Nanobody design against a 3-hydroxyacyl-ACP dehydratase

The target is 3-hydroxyacyl-ACP dehydratase from Elusimicrobiaceae, possibly a single domain of it: MSLETALKNCFTGRRENRFLYLIPPGFPAFEGHFPGNPLLPAVCQTGLCADALSRQEGKPLEISAVARAKFMRPVLPGAQVQITLTPRPDGKTLCELADPISGQKFSQIIVQVKERV

The starting nanobody, numbered sequentially rather than by an antibody scheme, is: QVQLVESGGGLVQAGDSLRVSCAGSGFTFSNYFLGWFRQAPGKEREFVASINNNGVTFYADSVRGRFTISRDNAESMMYLQMNSLKPEDTAVYYCAALPVPIWGELKGPGKWYWGQGTQVTVSS

The predicted pose of the binder on its target:
Amino acid sequence: MSLETALKNCFTGRRENRFLYLIPPGFPAFEGHFPGNPLLPAVCQTGLCADALSRQEGKPLEISAVARAKFMRPVLPGAQVQITLTPRPDGKTLCELADPISGQKFSQIIVQVKERV
Amino acid sequence: QVQLVESGGGLVQAGDSLRVSCAGSGFTFSNYFLGWFRQAPGKEREFVASINNNGVTFYADSVRGRFTISRDNAESMMYLQMNSLKPEDTAVYYCAALPVPIWGELKGPGKWYWGQGTQVTVSS
């Protein structure tokens, strides 16, 4: 199973511009990252942003640029993640990853996307 | 109240197969991410296999190709079919359940529910 497919399978629901994911303990990217301290790599978090945007736009999108990324709290095995998508005046999208219960922020990632051919 | 009860553990020979089961009660089985973990003496509990609410499976590398996880939501049962067992598979096997986040039914993050465990012993 590709990493992209594994990320898509973490999706559990959408309400307006908010997208819910469950990051399972057996998620492939935890293997080797890091022994005794598993955490979700940044590339997986941008991959979730691409998945949420693809669902919102109804077409396959990929990240063409990451304009800014700020990582405040690690995403651990078993985490529930809410992604909130906010359009920006410059045409990019702010992706905010947070715990949907507590509101604690994991990351803020500003991305530009393009349609995957 | 969420309850999970494992069964089907036992003593087997290396190369044998064994199927362990997990019965769930007190929750809507289909709204939960389910998994098997194991703990050998003197070691930390480790992930074995999981199955999400849509039937997608994940496996630890050490069991991939030998173990098969499945779920029967109608009967509130989860299974682990263990083939080609090795002495290093000896452990207490725990079933576990984690609520899938659903709008209107959100649960606290990282709250796993655990069974009591069933012993699997593989002799050489």
């Amino acid at each position: 199973m590709s990493l992209e497919t594994a990320l898509k399978n973490c999706f559990t629901g959408r309400r307006e511009n908010r997208f819910l994911y469950l990051i399972p303990p057996g998620f492939p990217a935890f293997e080797g990252h890091f022994p005794g301290n598993p955490l979700l790599p940044a590339v997986c978090q941008t991959g979730l942003c691409a998945d949420a945007l693809s669902r919102q736009e109804g077409k396959p999108l990929e990240i063409s640029a990451v304009a800014r990324a700020k990582f405040m709290r690690p995403v651990l095995p078993g985490a529930q993640v809410q992604i909130t998508l906010t359009p920006r005046p410059d045409g990019k999208t702010l992706c905010e990853l947070a715990d949907p219960i507590s509101g604690q922020k994991f990351s803020q990632i500003i991305v530009q996307v393009k349609e995957r051919v | 109240q969420v309850q999970l009860v494992e069964s089907g553990g036992g003593l087997v020979q290396a190369g044998d197969s064994l199927r362990v089961s997990c019965a769930g009660s007190g929750f809507t089985f289909s709204n939960y991410f389910l998994g098997w973990f194991r703990q050998a003496p003197g070691k930390e509990r480790e992930f074995v296999a999981s199955i999400n609410n849509n039937g997608v499976t994940f496996y630890a590398d050490s069991v991939r190709g030998r173990f098969t996880i499945s779920r029967d939501n109608a009967e509130s049962m989860m299974y682990l079919q263990m083939n080609s067992l090795k002495p290093e598979d000896t452990a207490v096997y725990y079933c576990a359940a984690l609520p899938v986040p659903i709008w209107g039914e959100l649960k606290g993050p990282g709250k796993w529910y655990w069974g009591q465990g069933t012993q699997v012993t593989v002799s050489s």

All structures and binding effects described here are computed predictions, and none has been measured.

The first design changes the binder's Leu106 to His in CDR3, where the leucine grazes target Leu20, Gln80, Pro100 and Ile101. Predicted binding is greatly reduced, and the starting nanobody remains the parent. No reliable pose emerges, but a polar ring may be a poor match for these mostly nonpolar neighbors.

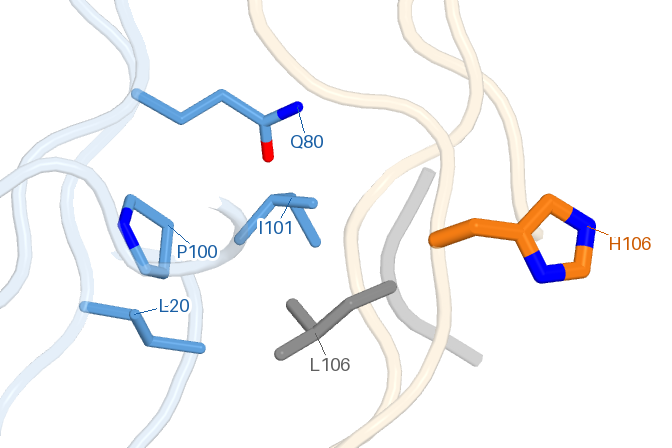
Leu106 to His near target Leu20, Gln80, Pro100 and Ile101, with the old side chain gray, the new one orange and target residues blue. Each close-up shows one of several predicted models, with close polar atoms joined by dashes; the description keeps to bonds found in a majority of the models.

Two CDR3 mutations come together next, Trp103 to Phe and Gly104 to Lys. The tryptophan lies against target Arg14, Arg15, Arg18, Leu20 and Gln82, while the glycine just reaches Arg15. Computed binding goes up, and this becomes the parent. Phe103 keeps most of those contacts, trading Gln82 for Gly13, and Lys104 only brushes Arg15. The smaller ring may fit better, but neither mutation can be credited alone.

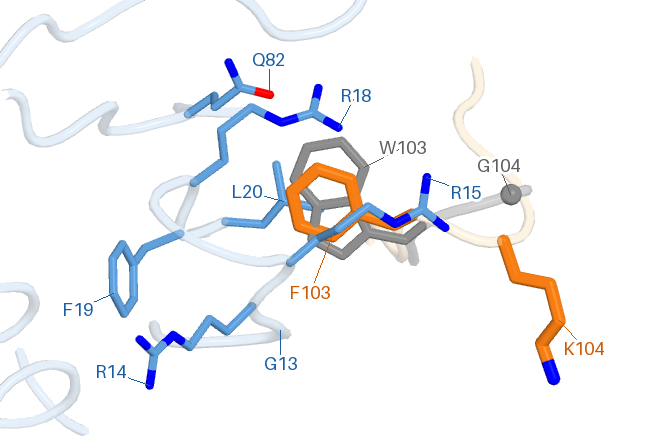
Trp103 to Phe and Gly104 to Lys, with target Gly13, Arg14, Arg15, Arg18 and Leu20.

Phe103 to Glu replaces the ring that now rests on target Gly13, Leu20 and the arginines. The result is a large predicted loss, with no dependable pose. A negative charge might seem suited to arginines, but this patch probably needs a broad surface to lie against their long side chains.

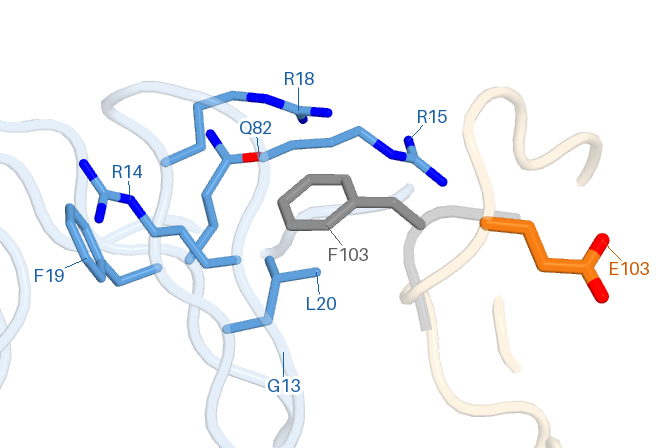
Phe103 to Glu beside target Arg14, Arg15, Arg18 and Leu20.

In the parent, Leu106 sits against target Pro100 and Ile101. With Leu106 to Tyr, the modelled interaction gets much weaker. The binder cannot be placed with confidence, so crowding by the larger, hydroxyl-bearing ring is only a guess.

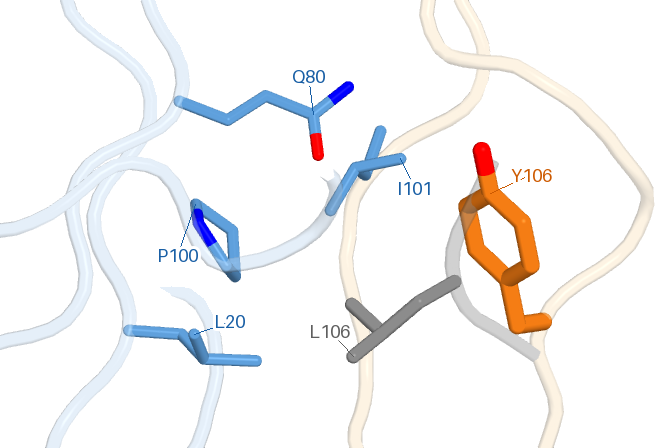
Leu106 to Tyr near target Pro100 and Ile101.

Pro101 to Leu alters a CDR3 residue that contacts target Thr12, Leu22 and Gln80 and makes a backbone hydrogen bond to Thr12. Predicted binding is greatly improved, and the design takes over as parent. Leu101 instead makes a backbone hydrogen bond to target Gln80 and packs against Gln80, Pro100 and Ile101. The binder's Pro99 also gains a backbone bond to Gln80, and Phe103 adds target Phe19 and Gln82. Removing proline frees a backbone NH and relaxes the loop, which probably lets it settle along the target strand.

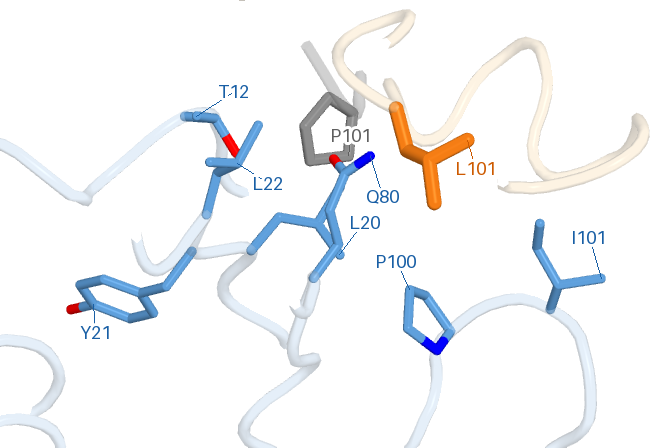
Pro101 to Leu among target Thr12, Leu22, Gln80, Pro100 and Ile101.

Gly110 to Ser adds a small side chain where CDR3 skims target Ile101. Computed binding is essentially unchanged, and the parent is kept. Serine makes only glancing contact with Gln80 and Ile101, apparently too little to matter.

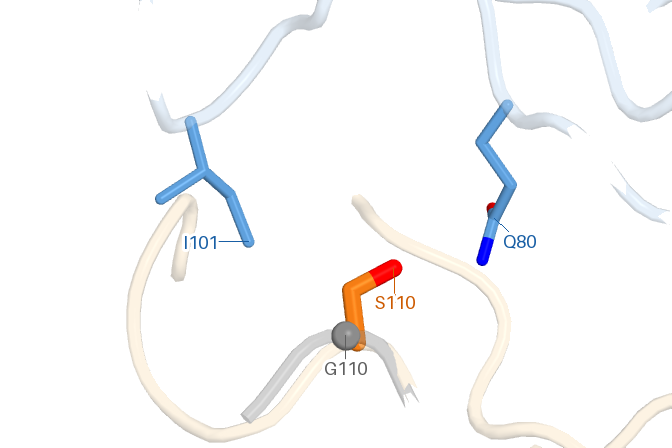
Gly110 to Ser near target Gln80 and Ile101.

Another design pairs Ser50 to Pro in CDR2 with Phe103 to Ile. The serine lightly touches target Pro24, and the phenylalanine covers the arginine patch. Together they are expected to hurt badly, and no trustworthy pose results. Proline could distort the binder's strand and isoleucine lacks a flat face, but their effects cannot be separated.

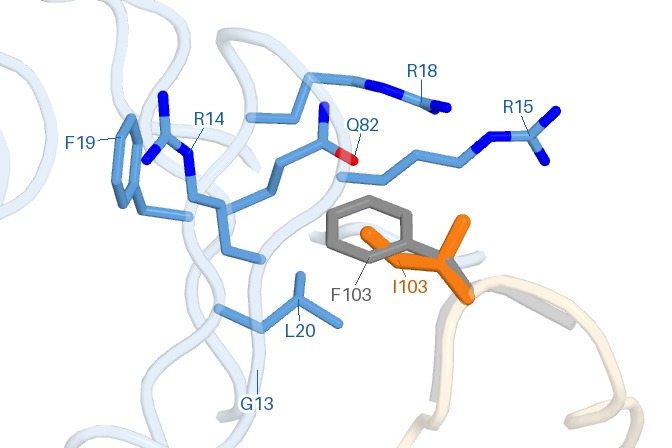
Phe103 to Ile with target Arg14, Arg15, Arg18 and Leu20.

Phe33 to Leu in CDR1 is combined with Phe103 to His. Phe33 packs against target Leu22, Pro24 and Pro25, and Phe103 against the arginines and their neighbors. Computed binding drops sharply. Leu33 retains only Leu22, and His103 exchanges its packing for a hydrogen bond to Arg15. New contacts from the binder's Asn53, Asn54 and Ile102 to target Thr12, Phe11 and Gly13 suggest a shifted pose, which this design alone cannot pin on either mutation.

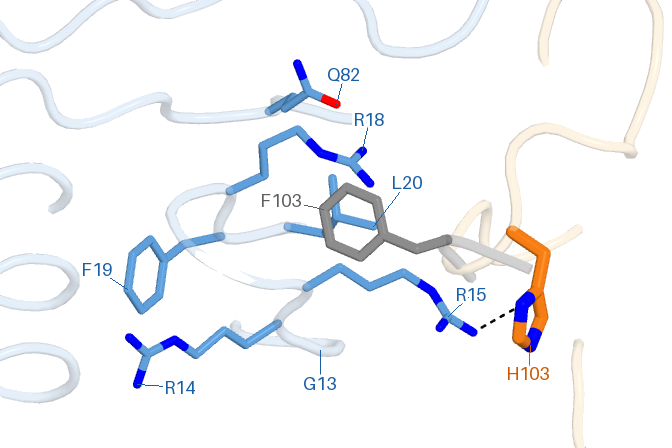
Phe103 to His beside target Arg14, Arg15 and Arg18.

Phe103 to Leu keeps a hydrophobic side chain on the same patch, which includes target Phe19 and Leu20. The modelled interaction becomes far weaker. Leu103 hardly reaches Arg15, the binder's Phe33 and Trp112 lose target Pro25, and Asn53 and Asn54 bond to the backbone of target Thr12 and Phe11. Hydrophobicity alone seems insufficient to hold the pose.

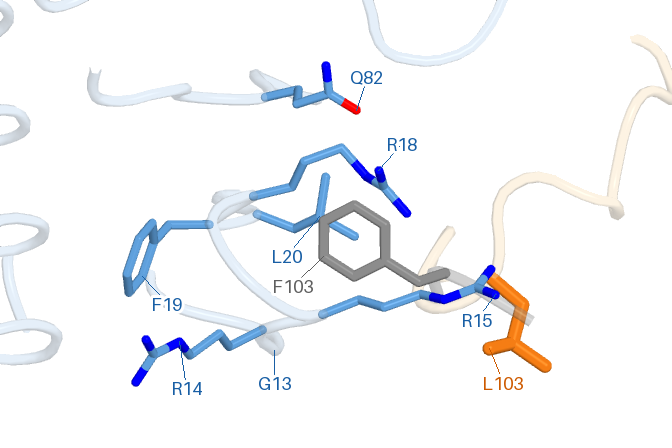
Phe103 to Leu with target Arg15, Phe19 and Leu20.

Phe103 to Gln puts a neutral amide in place of the ring on the target arginines. Predicted binding falls steeply. Gln103 makes only marginal contact with Arg15, and the binder shifts much as it does with leucine, while Leu101 loses its packing on target Gln80. The ring likely anchors the wider interface.

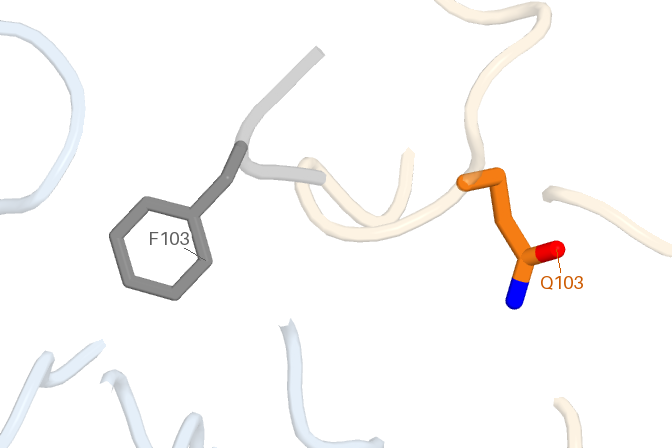
Phe103 to Gln, with the parent binder superimposed on the new pose.

Leu106 to Lys changes a side chain that now brushes target Leu20, Gln82, Pro100 and Ile101. This brings a large predicted loss. Lys106 just touches Ile101, and the binder's Phe103 and Phe58 lose target Gln82 and Gly26, respectively. Taken with histidine and tyrosine, this suggests that the position needs a compact, nonpolar residue despite its light contacts.

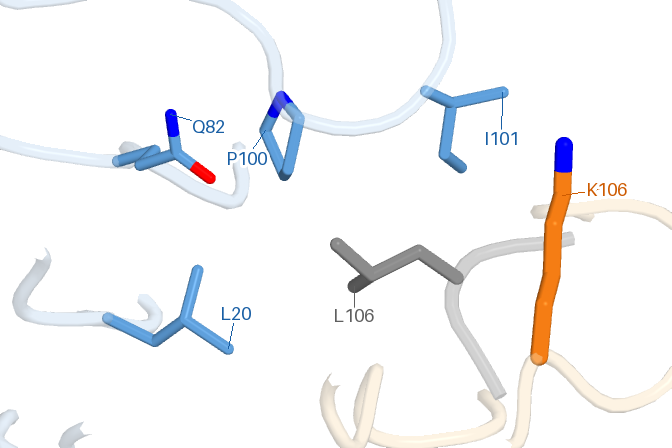
Leu106 to Lys near target Leu20, Gln82, Pro100 and Ile101.

The binder's Val100, in CDR3, packs against target Thr12. Val100 to Thr is expected to hurt, so the parent stays. Threonine keeps that contact, and Phe58 even gains target Ala6 and Phe27. The contacts do not explain the loss, though partly burying a hydroxyl could be costly.

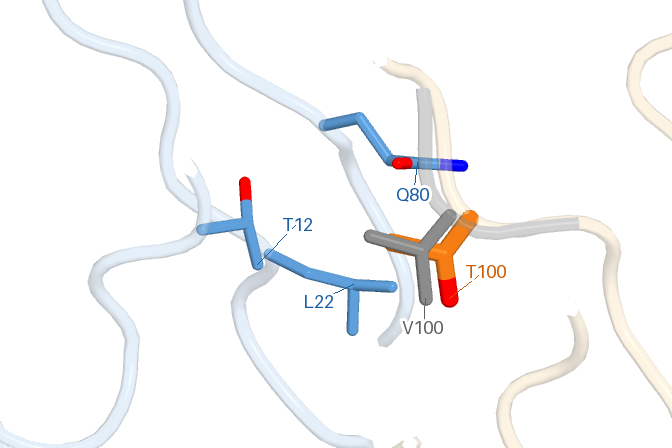
Val100 to Thr with target Thr12, Leu22 and Gln80.

Phe103 to Tyr, on the arginine patch, is made alongside Gly110 to Asp, at the edge of target Ile101. Computed binding goes down a long way. Tyr103 preserves most of the packing and adds hydrogen bonds to target Gln82 and, through backbone, Arg15, while Asp110 lands near target Asp99. Charge repulsion is a plausible cause, but the tyrosine may also contribute.

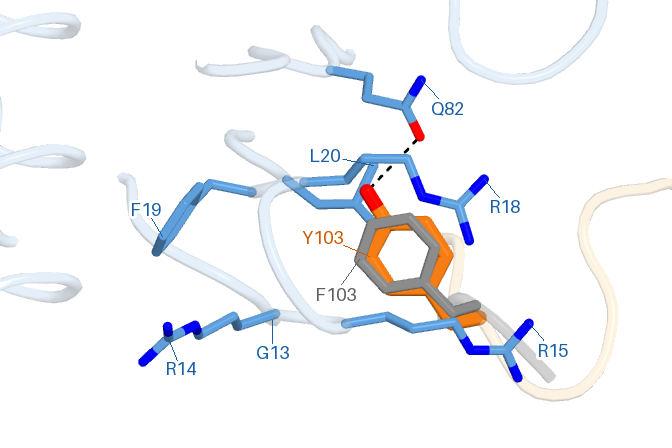
Phe103 to Tyr among target Arg14, Arg15, Arg18, Leu20 and Gln82.

Val100 to Gln places a longer side chain where valine meets target Thr12. Predicted binding is much reduced. The Thr12 contact survives and Phe58 picks up target Phe27, so contacts again give no explanation. Both replacements are polar, which hints at a preference for a small hydrophobic residue.

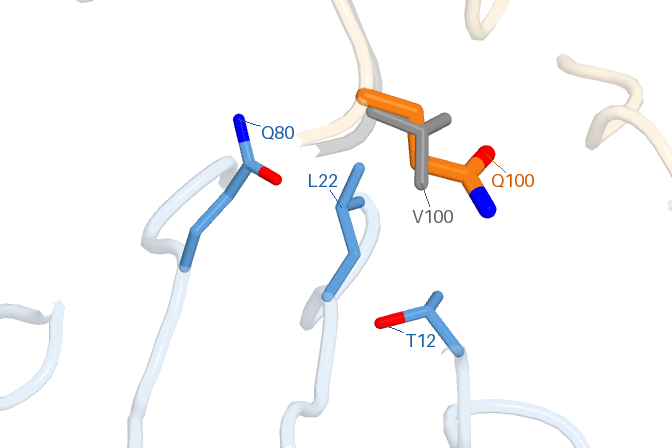
Val100 to Gln with target Thr12, Leu22 and Gln80.

Phe33 to Leu is now made alone, removing the ring that lies against target Leu22, Pro24 and Pro25. The modelled interaction gets stronger, giving a new parent. Leu33 keeps Leu22 and Pro24, while the binder's Phe58 gains target Phe27 and Leu98 gains Gly78. The smaller side chain may let its neighbors sit closer. This also points to His103 as the likely liability in the earlier pair.

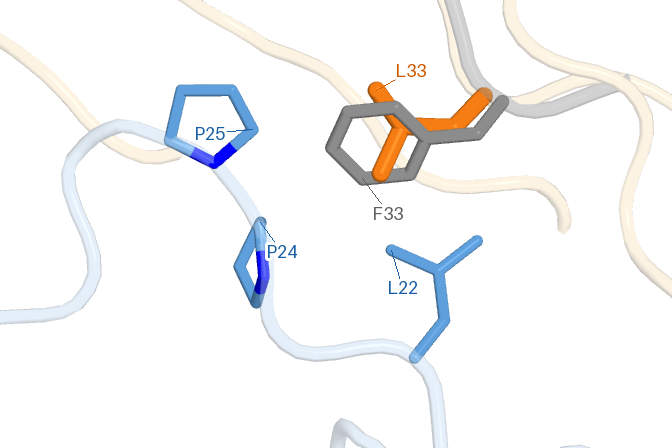
Phe33 to Leu beside target Leu22, Pro24 and Pro25.

Phe58 to Pro alters a CDR2 residue spread across target Pro24, Gly26, Phe27 and Pro28. A large predicted loss follows. Pro58 reaches only Gly26, and the binder's Asn52 loses its hydrogen bond to the backbone of target Asn9. Proline probably both uncovers this surface and disturbs CDR2.

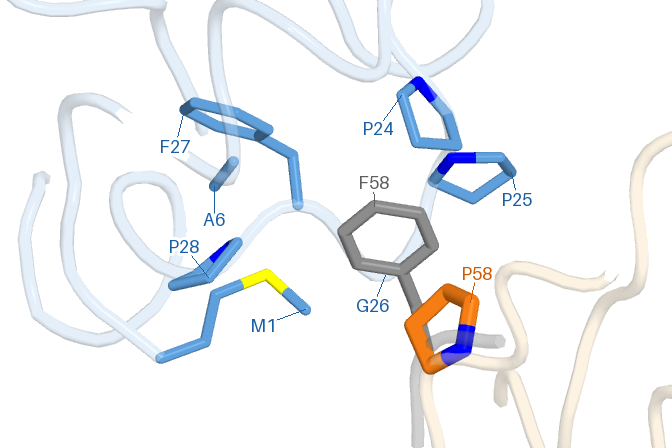
Phe58 to Pro with target Pro24, Gly26, Phe27 and Pro28.

The best design carries Phe33 to Leu, Pro101 to Leu, Trp103 to Phe and Gly104 to Lys. It has a confidently modelled interface and far better predicted binding than the start: QVQLVESGGGLVQAGDSLRVSCAGSGFTFSNYLLGWFRQAPGKEREFVASINNNGVTFYADSVRGRFTISRDNAESMMYLQMNSLKPEDTAVYYCAALPVLIFKELKGPGKWYWGQGTQVTVSS

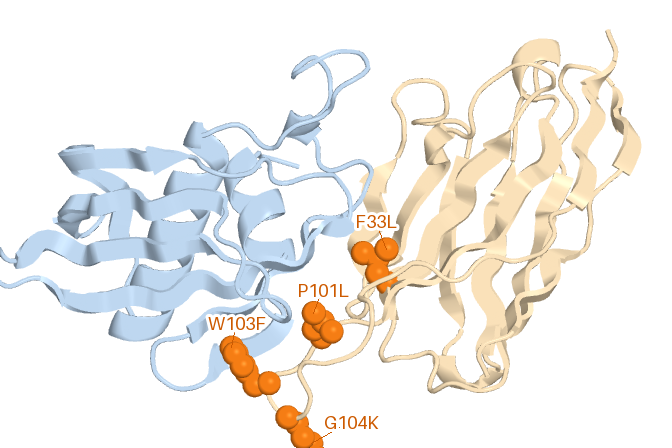
The final complex, with the target pale blue, the binder pale orange and the mutated side chains as orange spheres.

The predictions favor a binder that covers two areas of this target. On the strands, they favor phenylalanine at binder position 103 against Arg14, Arg15, Arg18 and Leu20, and leucine at 101, with the CDR3 backbone hydrogen bonding to Gln80. Compact nonpolar residues suit the flanking positions, valine at 100 and leucine at 106. On the target stretch from Leu22 to Pro28, they favor leucine at binder position 33 and phenylalanine at 58, with Phe37, Phe47 and Trp112 gathered around target Pro25.

The predictions argue against nonaromatic residues and probably histidine at 103, polar or bulkier residues at 100 and 106, and proline at 58 or 101. Position 110 tolerates serine, but a negative charge there, close to target Asp99, is suspect.